Side-chain replacements in a minibinder against a Verruc_Plancto-restricted protein

The target is a Verruc_Plancto-restricted protein from Verrucomicrobiota, or possibly one domain of it.

Target sequence: MSTTSFSDVVDTIRNDDPRFEKGAYFFVRQGLDHTIKALKDSPERSSNHVTGQELLSGIREFALEQYGPMAFTLLNNWGVRRCEDFGDIVFHLVEAGVLGRTESDRKEDFAGAYDFEDAFLAPFRPASQRSDSNN

Starting binder sequence: DDDDGLTDGEKDVPVFYILVRIAKLIWKLYKLAVAEKVEYAKEFFKLFNKIIKLLDYYAKKYPRHRKIFQKMKAYAKYLLARYTQFLIDAANN

This is the structural model for those sequences.
Amino acid sequence: MSTTSFSDVVDTIRNDDPRFEKGAYFFVRQGLDHTIKALKDSPERSSNHVTGQELLSGIREFALEQYGPMAFTLLNNWGVRRCEDFGDIVFHLVEAGVLGRTESDRKEDFAGAYDFEDAFLAPFRPASQRSDSNN
Amino acid sequence: DDDDGLTDGEKDVPVFYILVRIAKLIWKLYKLAVAEKVEYAKEFFKLFNKIIKLLDYYAKKYPRHRKIFQKMKAYAKYLLARYTQFLIDAANN
């Protein structure tokens, strides 16, 4: 009996395409689950379909909630540096059969939602606290 | 002693779990410290310092991952400094 774990699936994917560390795949799966849950709580939702832009937004929210300012560093450590990398990870997981297909499975659907420094670092940069403090 | 995936699988599989768990702990601890304000500040400083020492230990134990553990330590120190500034600001108001 073969009990193929998500970890084993990720190992197989990475043998073929080693661009992303194992943590990236675990993170994206968790981020998708977070996004689907958030969207199912929406009263206006008419479809279980998650668009690439919705996933990118939910992944950002999930990362900031879980890791705060370390989200940027963890993602970079895992080889994830831009939104299209999330798309590539999603396609790997769909092709491996561990994610259900969505109707927005195109790489272009993951392009350009945000810059990683703006998304993951800027929320934690100090405001200019000194502009008013010495007056 | 080179890692060939099989040996590293036994040594390196815990590393990404360690990274994720410590990153979550640092962020949760910071949020709790800010929420409790000055209450228990000494205990929060102790916990942050314990985490920083733990990151030094893991950087030494897993030299292939030294850079990421050092970066996590830098972020823990950064959050500790922000908490200190938060306490200073609260004391001056």

All structures and outcomes here are computed predictions, and none has been tested by experiment.

Trial 1. Lys24His and Ile26Phe alter binder helix 1, where lysine rests against target Tyr67 and isoleucine against target Met70. The pair outperforms the starting design in silico and is carried forward as the incumbent, the best design so far. His24 hydrogen-bonds to the backbone of target Gln66, and the new phenylalanine still meets Met70. The binder shifts, giving up some contacts while its Gly9 and Asp12 reach target Lys22 and its Phe16 reaches target Phe27. This reseating may explain the gain, but neither replacement can be credited alone.

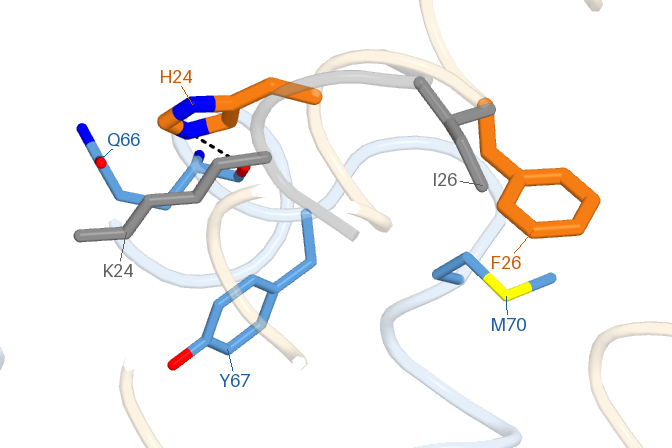
Lys24His and Ile26Phe with target Gln66, Tyr67 and Met70, showing old side chains in gray, new ones in orange and target residues in blue. Dashes in these pictures mark polar contacts in a single prediction; the text counts only contacts that most of the models share.

Trial 2. Val13Gln and Phe26Met replace binder residues that touch target Phe26 and Met70, respectively. Predicted affinity falls, and the incumbent stays. Gln13 hydrogen-bonds to target Ser7, Met26 finds no lasting partner, and the binder moves. A polar link probably compensates poorly for the lost nonpolar packing.

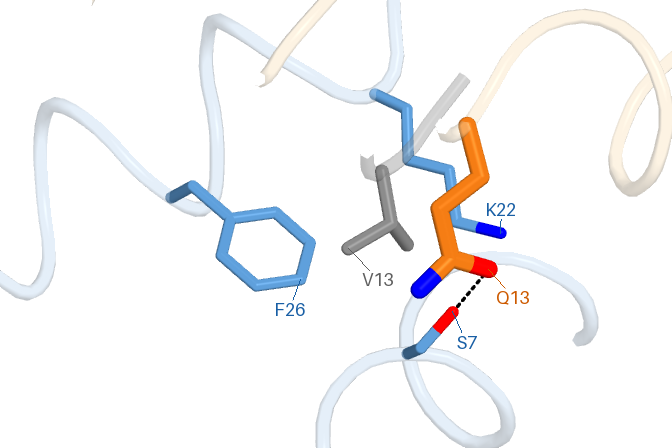
Val13Gln with target Ser7, Lys22 and Phe26.

Trial 3. Ile68Glu and Tyr75Trp lie in binder helix 3, where isoleucine contacts target Thr73, Leu74 and Asn77, and tyrosine contacts target Pro69 and Met70. The calculation disfavors the pair, which is dropped. Trp75 adds contact with target Leu121 and a hydrogen bond to Thr73, but Glu68 retains only Asn77. Placing a charge on a partly nonpolar patch may cost more than the larger ring returns.

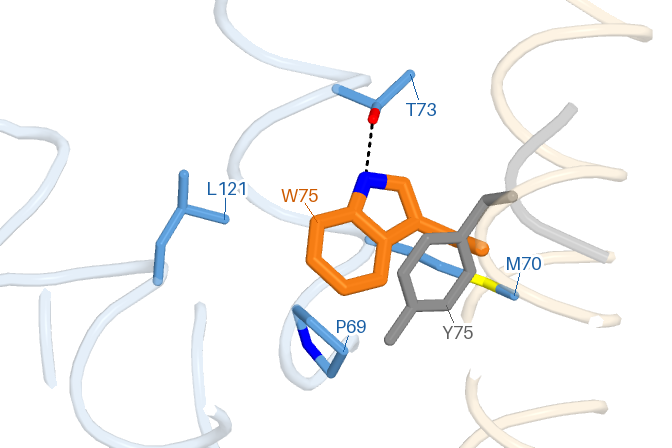
Tyr75Trp with target Pro69, Met70, Thr73 and Leu121.

Trial 4. The binder receives Tyr30Arg and Arg82Glu. Tyr30 lies against target Pro69 and Phe124 and hydrogen-bonds to the latter's backbone, while Arg82 touches target Pro126. The change is predicted to diminish binding and is discarded. Arg30 reproduces the tyrosine's contacts, whereas Glu82 only grazes Pro126. Losing the aromatic ring or reversing the charge at position 82 could be responsible.

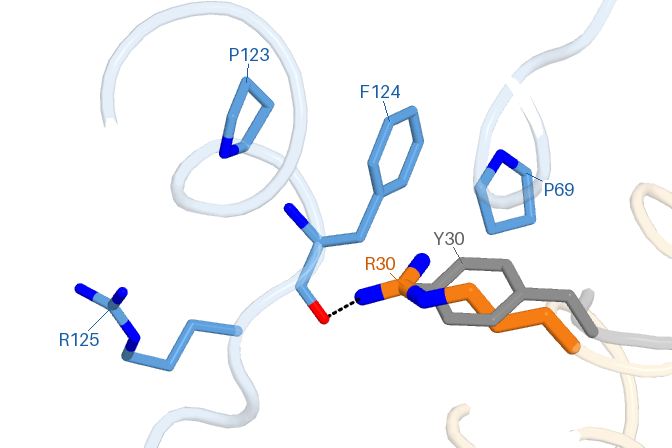
Tyr30Arg with target Pro69, Pro123, Phe124 and Arg125.

Trial 5. His24Ser replaces the histidine bonded to the backbone of target Gln66, and Arg64Phe replaces a loop arginine that forms a salt bridge with target Glu21, close to target Arg14. This variant underperforms in silico and is set aside. Ser24 settles against target Tyr67, and Phe64 makes no stable contact. The lost salt bridge is a plausible cause, even though any repulsion from Arg14 also disappears.

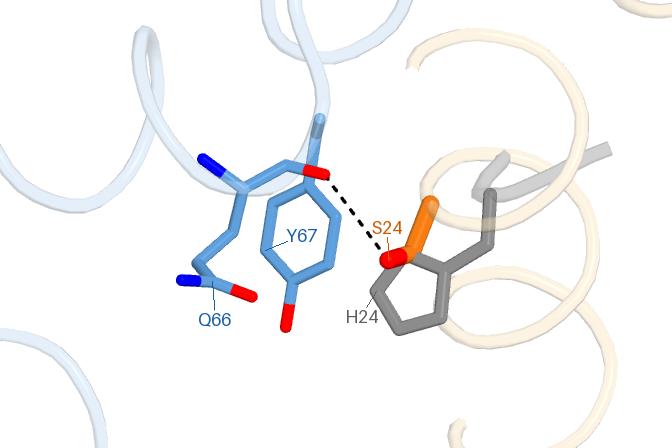
His24Ser with target Gln66 and Tyr67.

Trial 6. Trp27Val and Ile68Leu change a binder ring that covers target Gly68, Pro69 and Phe124, and the residue beside target Thr73, Leu74 and Asn77. Predicted affinity is about level, so the incumbent stands. Val27 touches target Tyr67 instead, and Leu68 keeps Leu74 and Asn77. Both positions appear to tolerate these nonpolar substitutes, at least together.

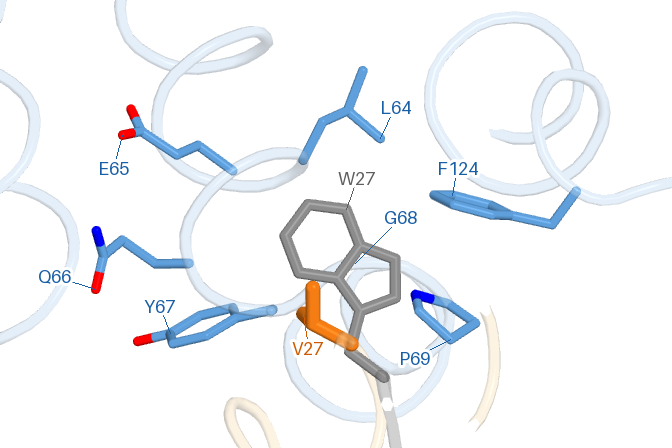
Trp27Val with target Tyr67, Gly68, Pro69 and Phe124.

Trial 7. Arg64Leu and Met72Phe replace the binder's salt-bridge partner for target Glu21 and a methionine lying against target Met70 and Leu74. The calculation strongly disfavors them, and neither is kept. Leu64 has no lasting contact, Phe72 exchanges Leu74 for target Thr73, and the shifted binder loses contacts with target Lys22 and Phe27. The missing charge pair and a rigid ring in place of flexible methionine may both contribute.

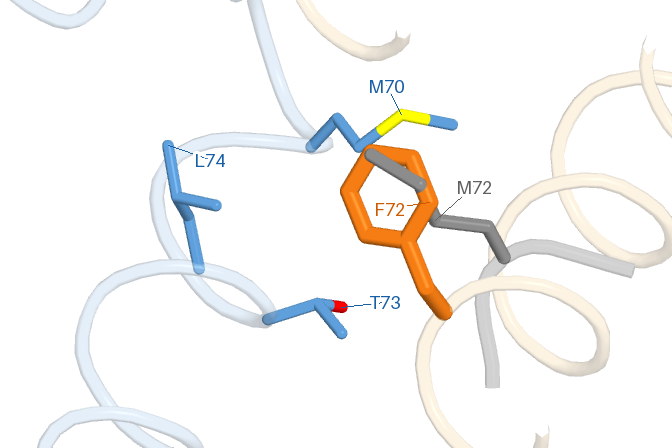
Met72Phe with target Met70, Thr73 and Leu74.

Trial 8. Phe16Val is paired with Ile68Met. Binder Phe16 sits among target Gly23, Phe26, Phe27, Gln30 and Trp78, while Ile68 meets target Thr73, Leu74 and Asn77. Predicted affinity falls sharply, and the incumbent remains. In the shifted complex, Val16 reaches only Trp78 and Met68 loses Leu74. Valine is probably too small to fill this aromatic site, although its effect is not isolated.

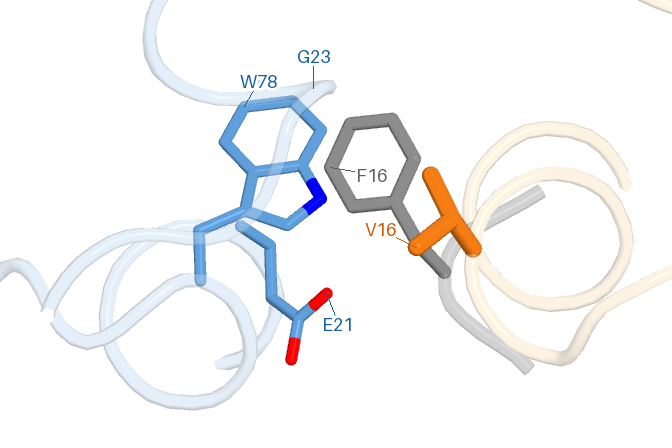
Phe16Val with target Glu21, Gly23 and Trp78, the old binder superimposed on the new pose.

Trial 9. His24Arg and Trp27Phe act on the binder's hydrogen bond to the backbone of target Gln66 and its cover over target Gly68, Pro69 and Phe124. The calculation has no clear preference, and the incumbent is retained. Arg24 also hydrogen-bonds to Gln66, and the smaller ring keeps the tryptophan's partners, which likely explains the tie.

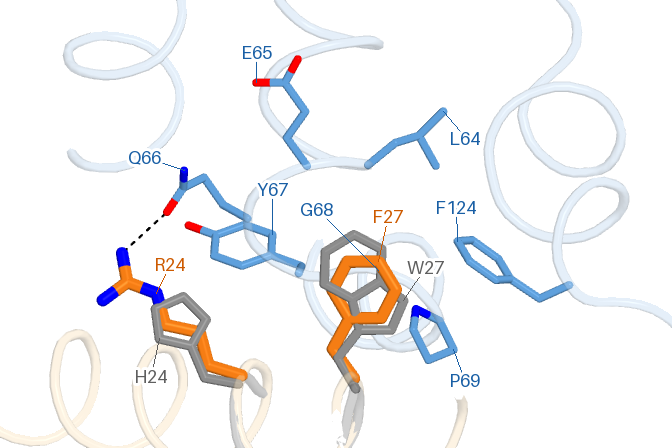
His24Arg and Trp27Phe with target Gln66, Gly68, Pro69 and Phe124.

Trial 10. Gly9Ser accompanies His24Arg. Binder Gly9 hydrogen-bonds through its backbone to target Lys22, and His24 bonds to the backbone of target Gln66. The variant performs about as well as the incumbent in silico and is not adopted. Ser9 keeps the backbone bond and adds hydrogen bonds to target Asp11 and Lys22, while Arg24 bonds to Gln66. Such polar links may yield little because they replace bonds to water.

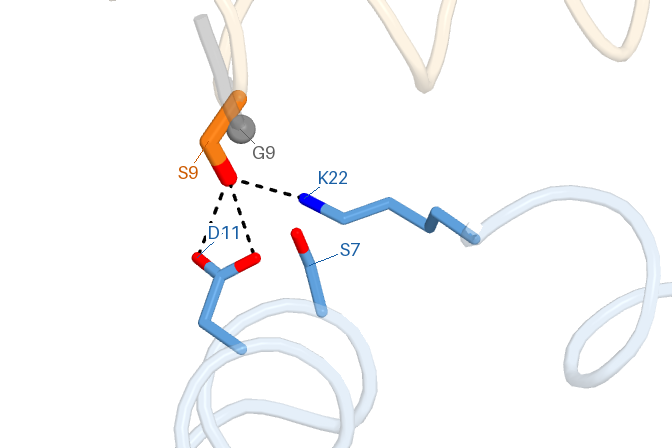
Gly9Ser with target Ser7, Asp11 and Lys22.

Trial 11. Gly9Asp and Phe16Leu replace the glycine bonded to target Lys22 and the ring seated among target Gly23, Phe26, Phe27, Gln30 and Trp78. They are predicted to diminish binding greatly and are rejected. The binder moves, Asp9 holds no steady partner, and Leu16 merely brushes target Glu21 and Asn77. Nonpolar character alone seems insufficient at position 16, though the new charge at position 9 may also hurt.

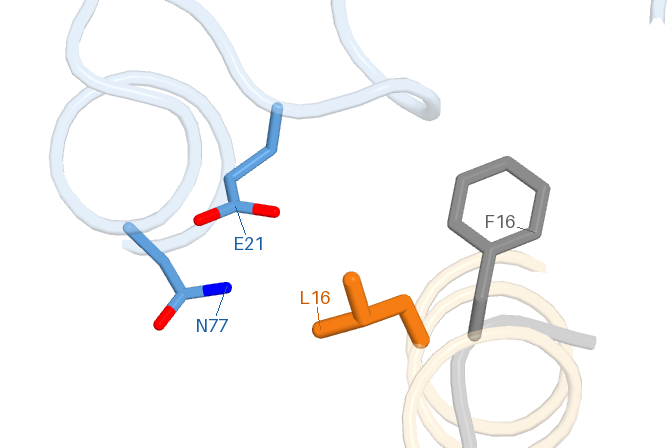
Phe16Leu with target Glu21 and Asn77, the old binder superimposed on the new pose.

Trial 12. His24Lys and Trp27Phe change the binder residues that engage target Gln66 and the target patch of Gly68, Pro69 and Phe124. Predicted affinity hardly moves, leaving the incumbent in place. Lys24 only skims Gln66, the new ring keeps Gly68 and Pro69, and binder Tyr30 loses its hydrogen bond to the Phe124 backbone. Neither that bond nor the one to Gln66 appears essential.

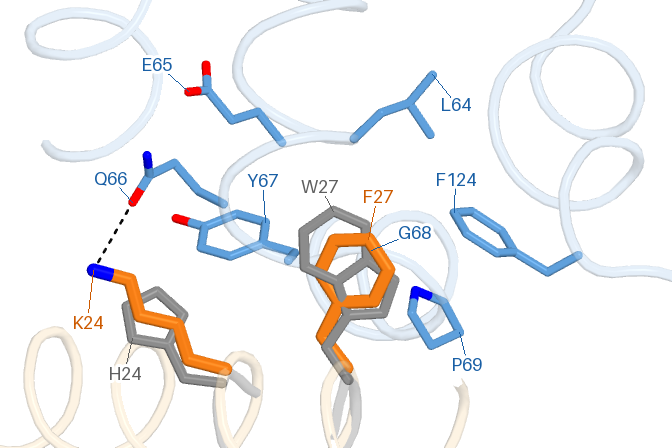
His24Lys and Trp27Phe with target Gln66, Gly68, Pro69 and Phe124.

Trial 13. Trp27Leu replaces the ring over target Gly68, Pro69 and Phe124, and Lys37Glu reverses a binder loop charge that has no stable target contact. The result is a tie in silico, and the incumbent continues. Leu27 touches only Pro69, and Glu37 remains unengaged. The tryptophan's broad coverage thus seems dispensable.

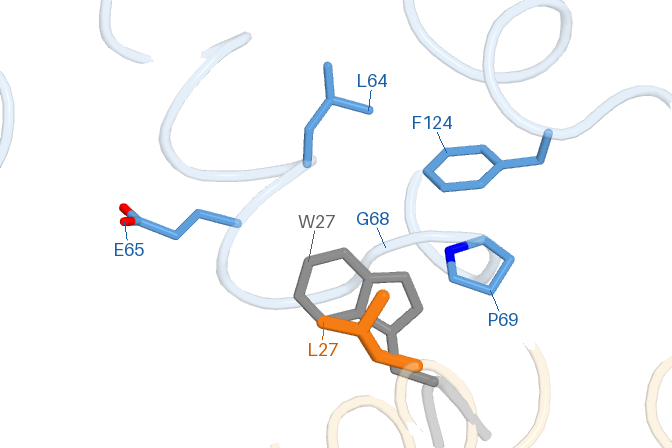
Trp27Leu with target Gly68, Pro69 and Phe124.

Trial 14. Ala23Leu and Arg82Leu change a binder alanine facing target Tyr67 and Met70 and the arginine against target Pro126. The pair underperforms by a wide margin in silico and is dropped. Leu23 extends to target Leu74, which binder Leu19 no longer touches, while Leu82 keeps Pro126. The contacts alone do not explain so large a loss; crowding at position 23 or removal of the arginine's charge might.

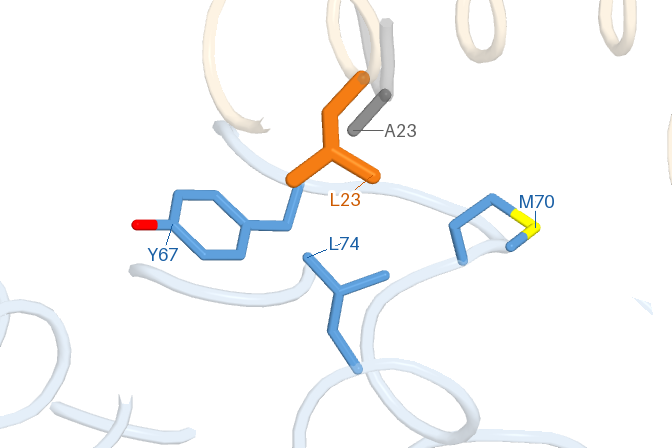
Ala23Leu with target Tyr67, Met70 and Leu74.

Trial 15. Val13Tyr and Phe16Met replace binder neighbors that share target Phe26, with Phe16 also touching target Gly23, Phe27, Gln30 and Trp78. Predicted affinity falls steeply, so the incumbent holds. The binder repositions, leaving Tyr13 against target Lys22 and Met16 against Gly23 alone. Their withdrawal from the target's aromatic cluster is the likely cause.

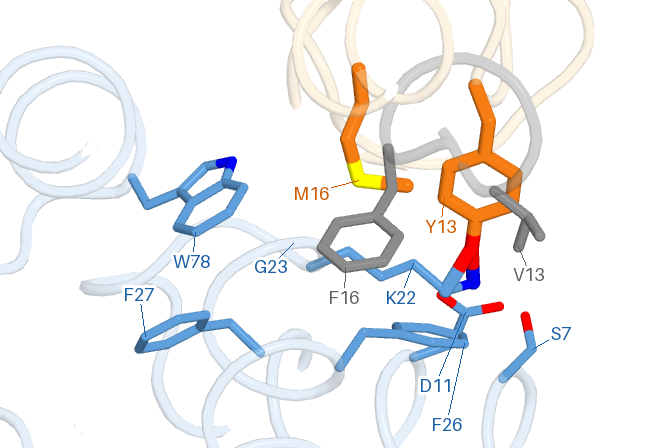
Val13Tyr and Phe16Met with target Lys22, Gly23, Phe26, Phe27 and Trp78.

Trial 16. Tyr78Phe and Arg82Asp sit in binder helix 3, where the tyrosine grazes target Pro126 and the arginine rests on it. The variant is disfavored by the calculation and is not kept. Both new residues contact Pro126, but binder Gly9 and Asp12 release target Lys22, and binder Phe16 loses target Phe27. These distant changes or the charge reversal may account for the decline.

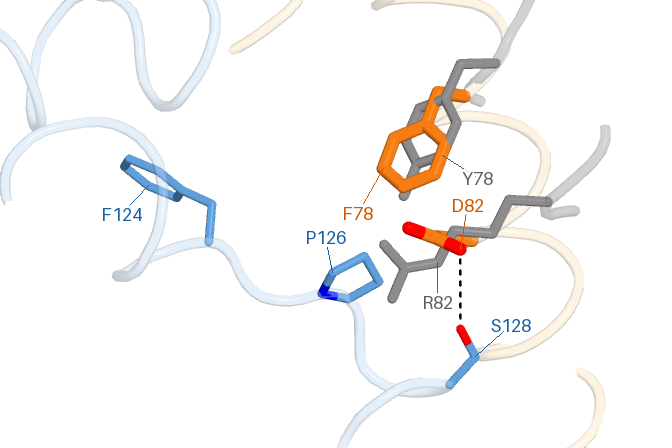
Tyr78Phe and Arg82Asp with target Phe124, Pro126 and Ser128.

Trial 17. Gly9Ser and Trp27Tyr alter the glycine bonded to target Lys22 and the ring on target Gly68, Pro69 and Phe124. Predicted binding is essentially unchanged, and the incumbent stays. Ser9 again adds hydrogen bonds to target Asp11 and Lys22, and Tyr27 preserves the ring contacts. The added bonds once more seem to bring little net benefit.

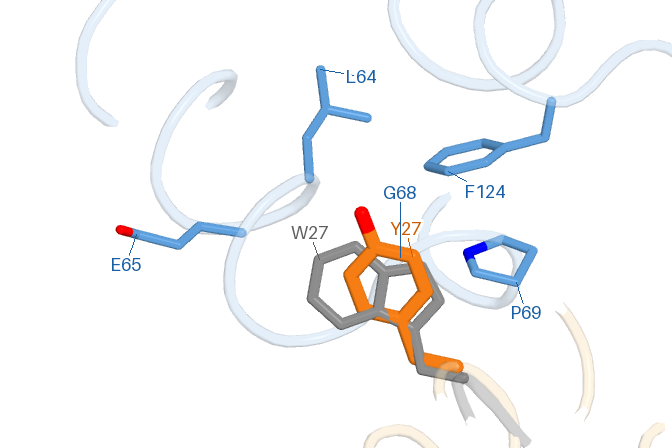
Trp27Tyr with target Gly68, Pro69 and Phe124.

Trial 18. Phe26Ile returns the binder residue against target Met70 to its starting identity, and Trp27Phe changes the ring over target Gly68, Pro69 and Phe124. Together they are predicted to boost binding, and the variant becomes the incumbent. Both new side chains keep their predecessors' partners, while binder Tyr30 loses its hydrogen bond to the Phe124 backbone. The contacts do not explain the gain, though two smaller neighbors may fit together more easily.

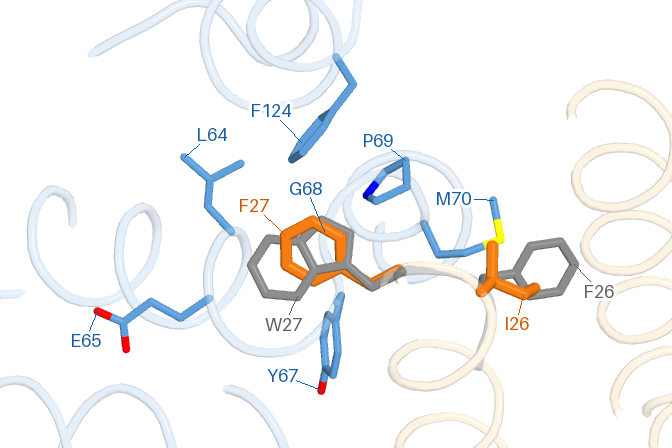
Phe26Ile and Trp27Phe with target Gly68, Pro69, Met70 and Phe124.

Trial 19. Val20Arg and Tyr30Val replace a binder valine against target Tyr67 and the tyrosine against target Pro69 and Phe124. The calculation heavily disfavors the pair, which is discarded. Arg20 keeps Tyr67 and hydrogen-bonds to target Gln30, while binder Val30 reaches only Pro69. A bulky charge at a nonpolar contact and reduced coverage of Phe124 are both plausible costs.

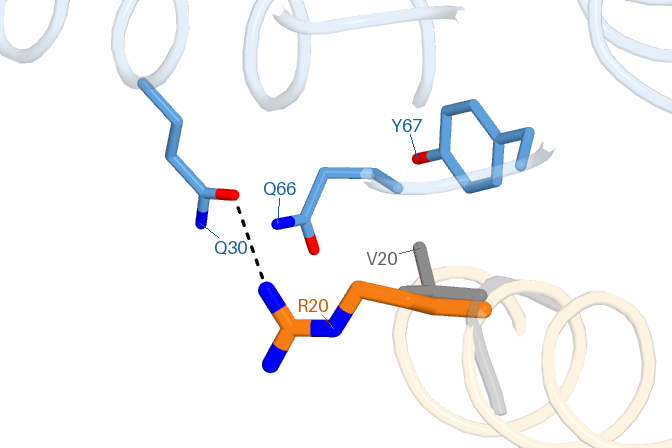
Val20Arg with target Gln30, Gln66 and Tyr67.

The best design overall comes from trial 18 and differs from the start only by Lys24His and Trp27Phe. It far outperforms the starting design in silico, and its interface is predicted with confidence.

Final binder sequence: DDDDGLTDGEKDVPVFYILVRIAHLIFKLYKLAVAEKVEYAKEFFKLFNKIIKLLDYYAKKYPRHRKIFQKMKAYAKYLLARYTQFLIDAANN

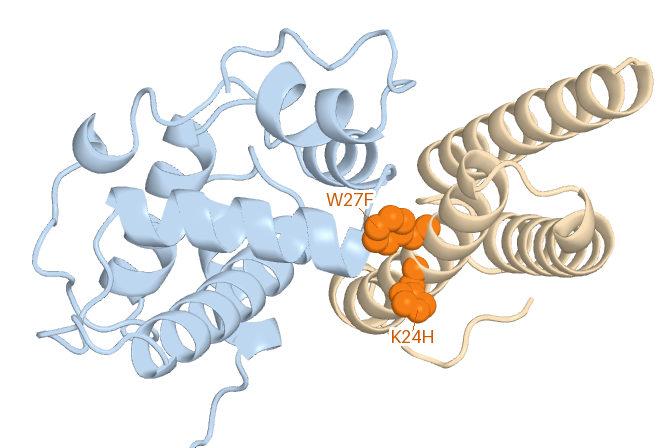
The final complex, with the target in pale blue, the binder in pale orange, and the Lys24His and Trp27Phe side chains as orange spheres.

The predictions favor a closely fitted, largely nonpolar face built from binder helices 1 and 3. The strongest case is for phenylalanine at binder position 16, against target Phe26, Phe27 and Trp78. Every variant with valine, leucine or methionine there shifts and fares far worse, although each carries a second replacement, as do all the variants behind this advice.

Along target Tyr67, Pro69, Met70 and Leu74, the favored binder has a small Ala23, aliphatic Leu19, Val20, Ile26 and Ile68, and a flexible Met72. It also places Val13 against target Phe26, aromatic Tyr30 and Tyr75 around target Pro69, and positively charged Arg64 opposite target Glu21, and it keeps Arg82. Binder positions 24 and 27 are more permissive. Histidine and phenylalanine occupy them in the best design, but variants with arginine or lysine at 24, or with several nonpolar or aromatic residues at 27, tie with their incumbent.

The calculation disfavors variants that add bulk at binder positions 23 or 72, put charge at 20 or 68, or remove the rings at 16 or 30 or the arginines at 64 or 82. Extra hydrogen bonds from position 9 bring no evident predicted gain, and new hydrogen bonds elsewhere do not rescue variants that give up nonpolar packing.